Client: A tryptophan lies in the patch of the target where my binder's tail rests. The target is a NIPSNAP family containing protein, and the minibinder has 94 residues.

Target: MKTIQLRTYTIVDGEFDAFLEWWKEWMPRVRAAAGFGIEFAYAVRESNQFVWAVSIEGDEAAFLELESTYMASEGRAEAFAGVPQRVAVSKVGFVEALA

Starting binder: GPEELLRYLEEEGREAFRGLMRLAERNPRLREKLERFFEALARFEENPERRGEAYRALREVVREARKLPPEERKAFFRELSRLRPVSPMRDYPD

Predicted structure:
Amino acid sequence: MKTIQLRTYTIVDGEFDAFLEWWKEWMPRVRAAAGFGIEFAYAVRESNQFVWAVSIEGDEAAFLELESTYMASEGRAEAFAGVPQRVAVSKVGFVEALA
Amino acid sequence: GPEELLRYLEEEGREAFRGLMRLAERNPRLREKLERFFEALARFEENPERRGEAYRALREVVREARKLPPEERKAFFRELSRLRPVSPMRDYPD
């Protein structure tokens, strides 16, 4: 069983490239180290949006526990050290894969 | 104290606060860590520079909660996730 969480962000005007550089530098590595897979990650430049999904092999309860563990991890703390807020709006939720 | 956080929470967050306290009621170690986390979150609401303190306190809560029996453990992390959407610890952009 795979649990998938979709993450949709609108990025602050003028911060898009900096956000992408930061995400590429840190998120694949720190998410993988925490036990998450990344299903996809798309930059939607026309609307300043970034859409990506993370997953685990397990149910929602396992996902939520791993997410709290990740939020508290040293790797995440390092990734966010000195990083300004670049996301203006976010929407996060569990989704079902149809394809 | 930990109740200071309630001023910054909406109804769903206040429900999560109460649920977490209930789940920790008979576990002094977890309750202590949880109370310190709630205090740290309240301070973070007042001063964004205190983000590190909140995350360090969260780490202690997670460490203790992972020791709970399976059904209590699942319930605890479910309630904890309900707290985050209404707190400054929402995970932008990760």

Consultant: That is target Trp22, which meets the tail alongside Tyr9, Met27 and Phe80. The binder's fourth and fifth helices lie against a helical stretch of the target around Glu65 to Ala72. All structures and outcomes here are computed predictions, with no laboratory measurement behind them.

Client: The start is our working design. The first trial is p.Phe77Met, in the fifth helix, where the ring rests on target Glu65 and Ser68.

Consultant: The modelled interface deteriorates sharply, and the binder has no reliable placement. Flexible methionine probably cannot replace the ring's broad, rigid surface.

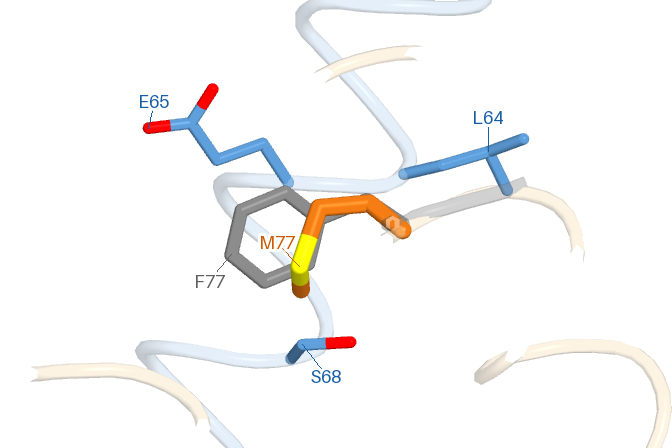
The p.Phe77Met site near target Leu64, Glu65 and Ser68, with the old side chain gray, the new one orange and target residues blue. Dashes in these pictures mark polar contacts in a single prediction; a bond that most other predictions lack is treated as absent in the text.

Client: What about p.Lys74Arg? That lysine, in the same helix, touches target Ala61.

Consultant: Predicted binding is essentially unchanged, so lysine stays. Arginine touches Ala61 too, suggesting that either long, positive side chain serves.

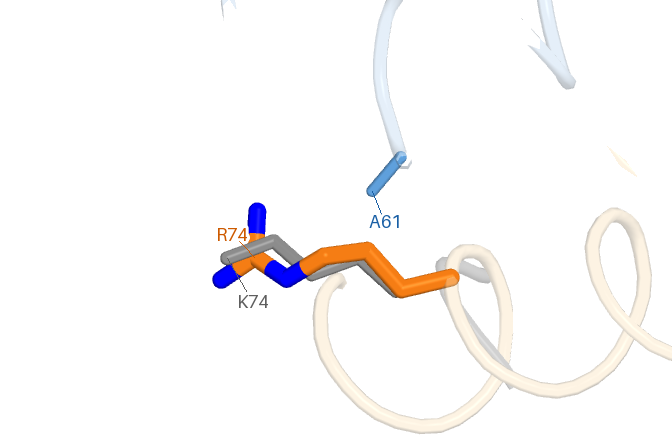
The change p.Lys74Arg beside target Ala61.

Client: In the fourth helix, Val62 sits against target Ser68 and Thr69. What does p.Val62Tyr do?

Consultant: It is predicted to diminish binding greatly, leaving the binder's position uncertain. Tyrosine is probably too bulky where the helices approach so closely.

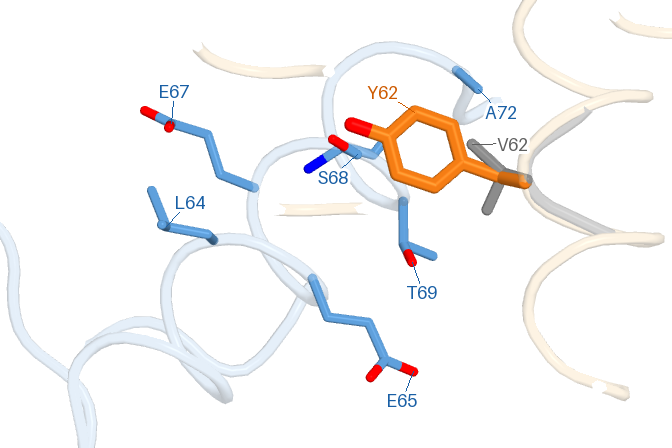
The p.Val62Tyr site with target Glu65, Ser68, Thr69 and Ala72.

Client: And p.Leu58Trp, a turn away? The leucine lies on target Met71 and Ala72.

Consultant: The modelled interface deteriorates badly. Tryptophan keeps both partners and reaches Ser68, but the binder's Tyr55 loses its hydrogen bond to target Arg76, and its Arg66 loses a salt bridge to target Glu65. The large ring seems to unsettle its neighbours.

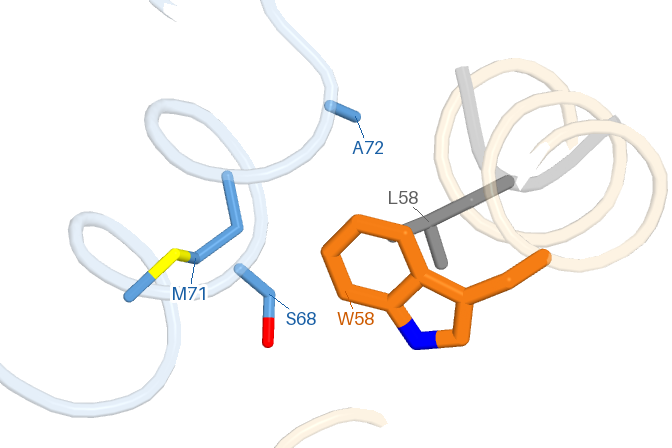
The change p.Leu58Trp against target Ser68, Met71 and Ala72.

Client: Next door is p.Arg59Val. Arginine touches target Ala72, hydrogen-bonds to its backbone and pairs with Glu74.

Consultant: Expect a large deterioration in the modelled interface. Valine retains only the packing on Ala72. Losing the polar links is a likely cause, and valine also suits helices less well.

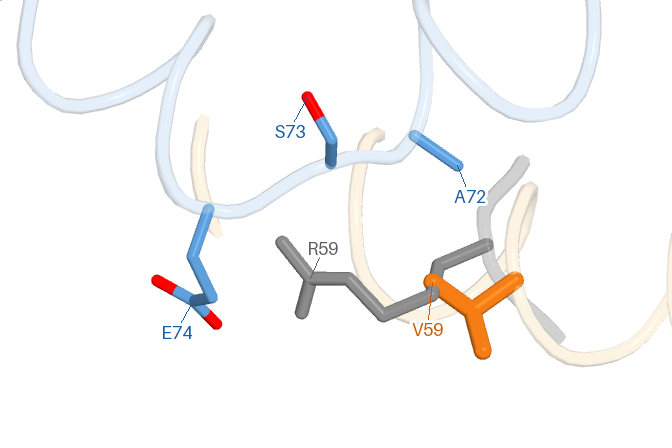
The change p.Arg59Val near target Ala72, Ser73 and Glu74.

Client: How does p.Tyr55Asn fare? This fourth-helix tyrosine contacts target Met71 and hydrogen-bonds to Arg76.

Consultant: The modelled interface holds about steady, and we keep tyrosine. Asparagine only grazes target Met71, Ala72 and Ala77, so the ring and its hydrogen bond appear dispensable.

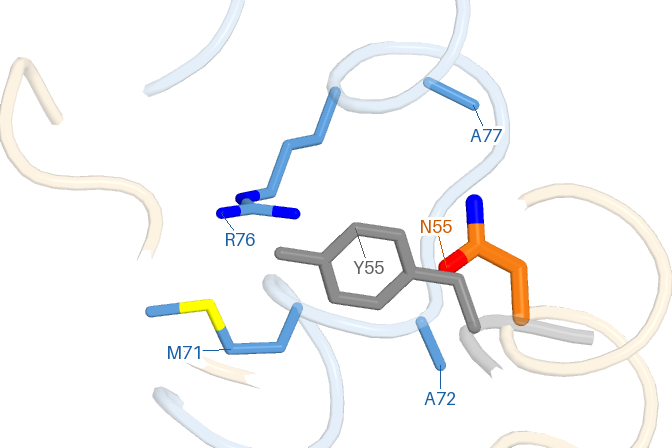
The change p.Tyr55Asn among target Met71, Ala72, Arg76 and Ala77.

Client: In the fifth helix, Arg73 lies against target Glu65 and forms a salt bridge with it. What of p.Arg73His?

Consultant: A steep deterioration of the modelled interface follows, with no dependable arrangement of the chains. Histidine is shorter and mostly uncharged, so it probably cannot sustain the bridge.

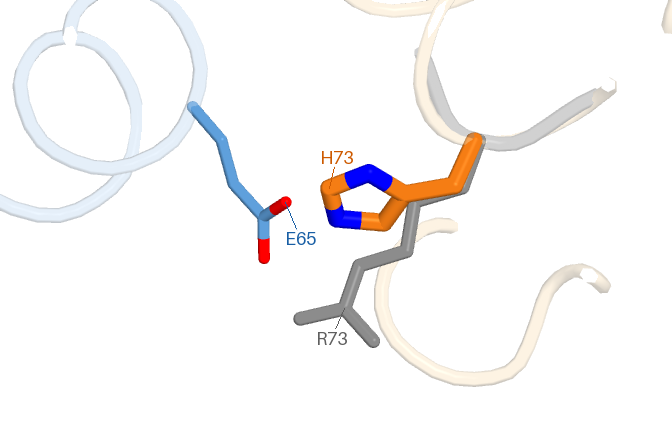
The p.Arg73His site beside target Glu65.

Client: And p.Arg73Met, replacing that same partner of Glu65?

Consultant: This too is predicted to diminish binding greatly. Methionine finds no lasting contact, and the binder shifts, taking its Leu58 off target Met71 and Ala72. Length without charge seems insufficient.

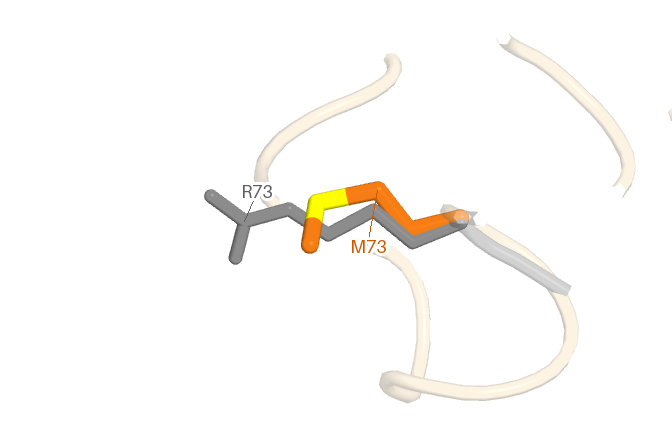
The p.Arg73Met site in an overlay of the two binders, with no target residue drawn.

Client: Now p.Val62Phe, p.Arg84Asp and p.Pro93Ile together. Val62 touches target Ser68 and Thr69, and fifth-helix Arg84 pairs with target Glu67. In the tail, Pro93 bonds through its backbone to target Tyr9 and nestles among Tyr9, Phe19, Trp22, Phe80 and Val87.

Consultant: The modelled interface deteriorates severely. The binder moves, with phenylalanine on target Ser68 and Met71, aspartate out of steady contact, and isoleucine touching only Val87. Crowding, repulsion from Glu67 and lost tail packing are all plausible, but inseparable here.

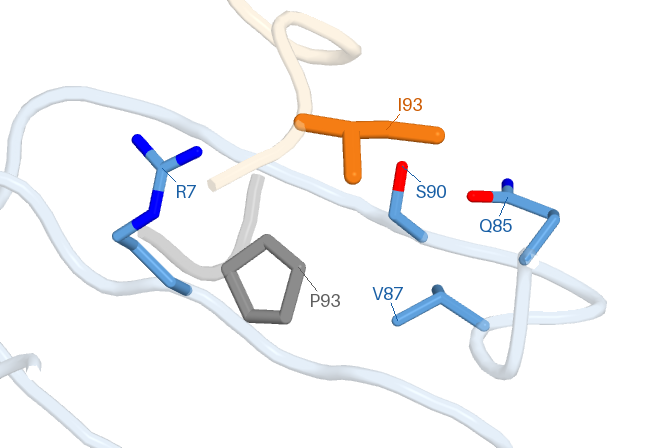
The p.Pro93Ile site in an overlay, with target Arg7, Gln85, Val87 and Ser90.

Client: What about p.Ser81Ile? The serine, in the fifth helix, touches target Leu64.

Consultant: The prediction is that it diminishes binding. Isoleucine adds contacts with target Glu67 and Ser68, but the binder's Arg84 stops packing on Glu67 and its Pro93 leaves target Trp22. The branched side chain may displace more useful contacts.

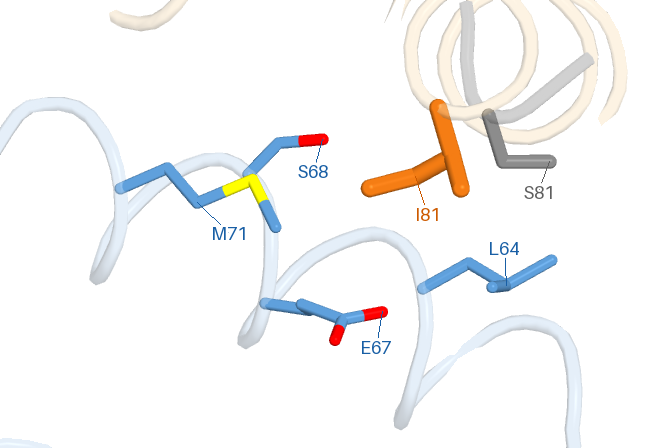
The change p.Ser81Ile among target Leu64, Glu67, Ser68 and Met71.

Client: In the fourth helix, Arg66 makes a salt bridge with target Glu65. What happens with p.Arg66Lys?

Consultant: The modelled interface improves, and this becomes the working design. Lysine lies against Glu65 and Thr69 and hydrogen-bonds to Thr69. That closer fit may be worth more than the original bridge.

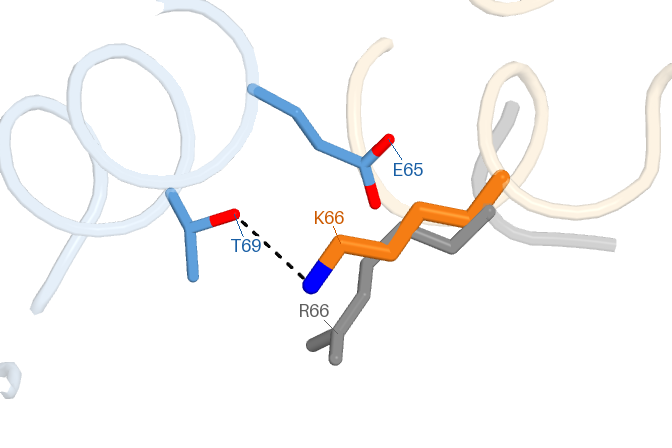
The change p.Arg66Lys beside target Glu65 and Thr69.

Client: Then p.Lys66Glu, replacing the lysine that now touches Glu65 and Thr69?

Consultant: That is predicted to diminish binding heavily. The hydrogen bond to Thr69 survives, but glutamate puts a negative charge beside Glu65, and repulsion is the likely cost. The binder's Arg84 also loses its bridge to target Glu67.

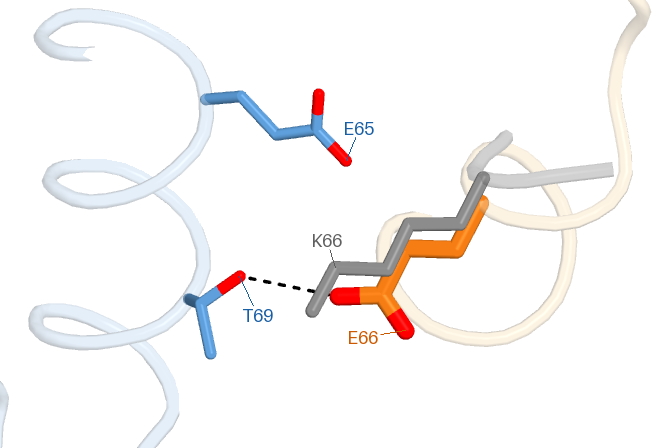
The change p.Lys66Glu beside target Glu65 and Thr69.

Client: What about p.Arg59Leu? In the working design, arginine packs against target Ala72 and Glu74 and has polar links to both.

Consultant: Here the modelled interface deteriorates. Leucine, like valine, touches only Ala72. It suits a helix well, so the missing polar links look the better explanation for both trials.

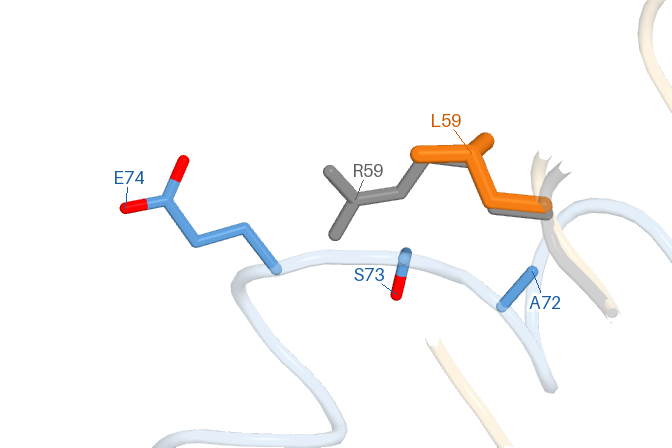
The change p.Arg59Leu near target Ala72, Ser73 and Glu74.

Client: In the tail, Asp91 has a backbone hydrogen bond with target Gln85. How does p.Asp91Asn do?

Consultant: It is predicted to boost binding and joins Lys66 in the working design. Asparagine hydrogen-bonds to Gln85 and rests against it, while the binder's Tyr92 gains a backbone bond to target Arg76. The neutral amide may let the tail settle more comfortably, although its Pro93 leaves target Phe19, Trp22 and Phe80.

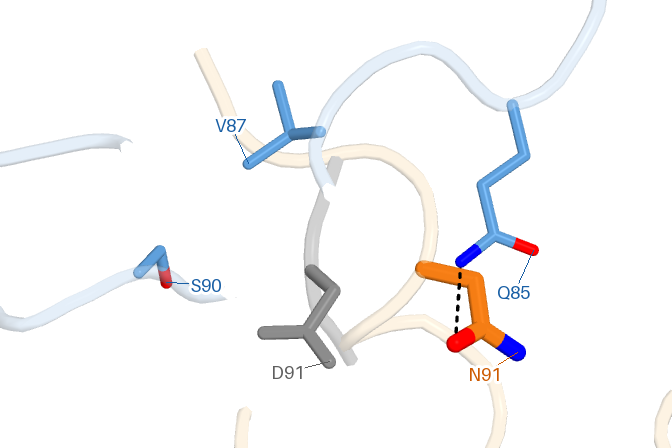
The change p.Asp91Asn near target Gln85, Val87 and Ser90.

Client: And p.Val86Asn? That fifth-helix valine has no consistent target contact.

Consultant: The modelled interface deteriorates. Asparagine makes no steady contact either. The binder's Pro93 regains those aromatic partners, while its Arg84 and Asn91 lose packing. The contacts offer no clear explanation.

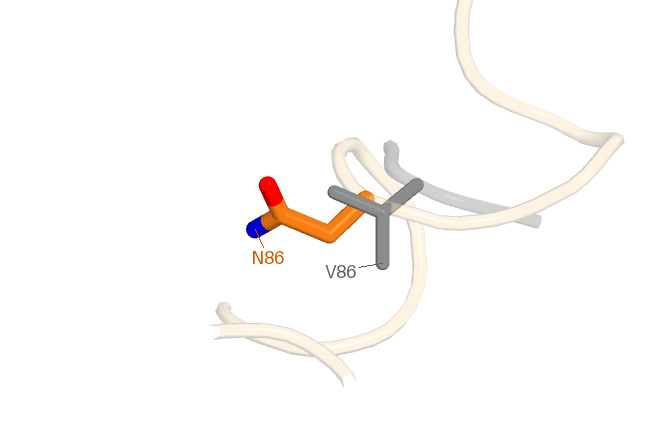
The change p.Val86Asn, with no target residue near enough to draw.

Client: Consider p.Arg51Tyr, p.Arg59Lys and p.Ser81Phe together. Fourth-helix Arg51 hydrogen-bonds to the backbone of target Phe80 and Val83, Arg59 bonds to the backbone of target Ala72, and Ser81 touches target Leu64.

Consultant: The combination is predicted to diminish binding greatly. Tyrosine turns to target Arg76 and Ala77, lysine scarcely reaches Ala72, and phenylalanine stays on Leu64. Losing the arginines' hold on the target backbone may matter, but no change is isolated.

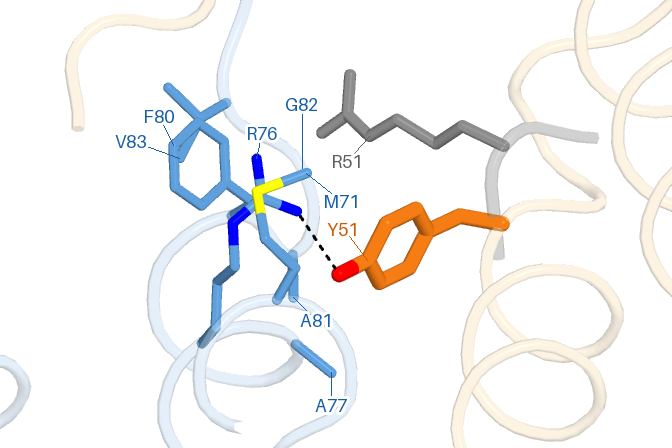
The change p.Arg51Tyr near target Arg76, Ala77, Phe80 and Val83.

Client: What of p.Arg51Asn, p.Val62Thr and p.Tyr92Met? Arg51 has those backbone bonds, and Val62 meets target Ser68 and Thr69. Tyr92 lies on target Phe80 and Gln85, with its backbone bonded to Arg76.

Consultant: The modelled interface deteriorates greatly. Asparagine has no stable partner, threonine hydrogen-bonds to Ser68 but leaves Thr69, and methionine keeps only Phe80. Reduced reach and packing could explain it, though the blame cannot be divided.

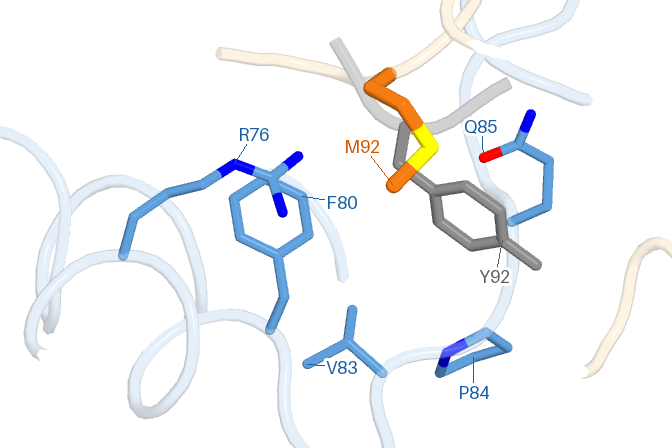
The change p.Tyr92Met near target Arg76, Phe80 and Gln85.

Client: Now p.Lys66Gln, p.Pro85Arg and p.Asp94Ala. Lys66 touches target Glu65 and Thr69, while fifth-helix Pro85 has no regular partner. Terminal Asp94 bonds through its backbone to target Tyr9 and Arg31, contacts Met27 and Phe80, hydrogen-bonds to Tyr70 and pairs with Arg76.

Consultant: Together they are predicted to boost binding, and all are carried forward. Glutamine hydrogen-bonds to Glu65 and Thr69, and arginine only brushes target Gln5, Leu64, Glu67 and Val92. Alanine tucks against Tyr9, Trp22 and Met27, with backbone bonds to Tyr9, Tyr70 and Arg76. A methyl group may suit that largely nonpolar pocket, but the credit belongs to the set.

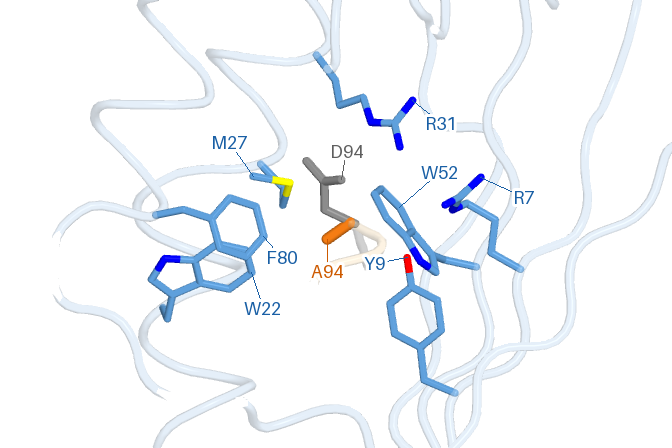
The change p.Asp94Ala among target Tyr9, Trp22, Met27, Arg31 and Phe80.

Client: Which design is best overall?

Consultant: That last one, carrying p.Arg66Gln, p.Pro85Arg, p.Asp91Asn and p.Asp94Ala relative to the start. Its modelled interface improves greatly on the original and is predicted with confidence.

Final binder: GPEELLRYLEEEGREAFRGLMRLAERNPRLREKLERFFEALARFEENPERRGEAYRALREVVREAQKLPPEERKAFFRELSRLRRVSPMRNYPA

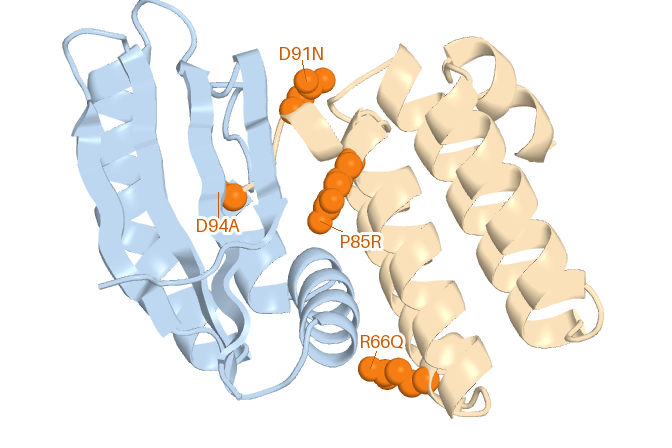
The final complex, with the target pale blue, the binder pale orange and side chains that differ from the start as orange spheres.

Client: So what does this target want from a binder?

Consultant: The predictions favor closely fitted packing on its helical face: binder Phe77 over target Glu65 and Ser68, Leu58 on Met71 and Ala72, and compact Val62 on Ser68 and Thr69. Around that core, they favor binder Arg73 pairing with target Glu65, Arg59 reaching the backbone of Ala72, and a hydrogen-bond donor at position 66 facing Thr69, either lysine or, in combination, glutamine. Binder positions 55 and 74 look more tolerant.

In the tail, they favor neutral Asn91 against target Gln85. Binder Arg51, Arg84, Tyr92, Pro93 and a small Ala94 beside target Trp22 also belong to the best predicted interface, though their evidence comes only from combined changes. The predictions argue against large rings at binder positions 58 and 62, added bulk at 81, negative charge beside target Glu65, and giving up the arginines at 59 and 73.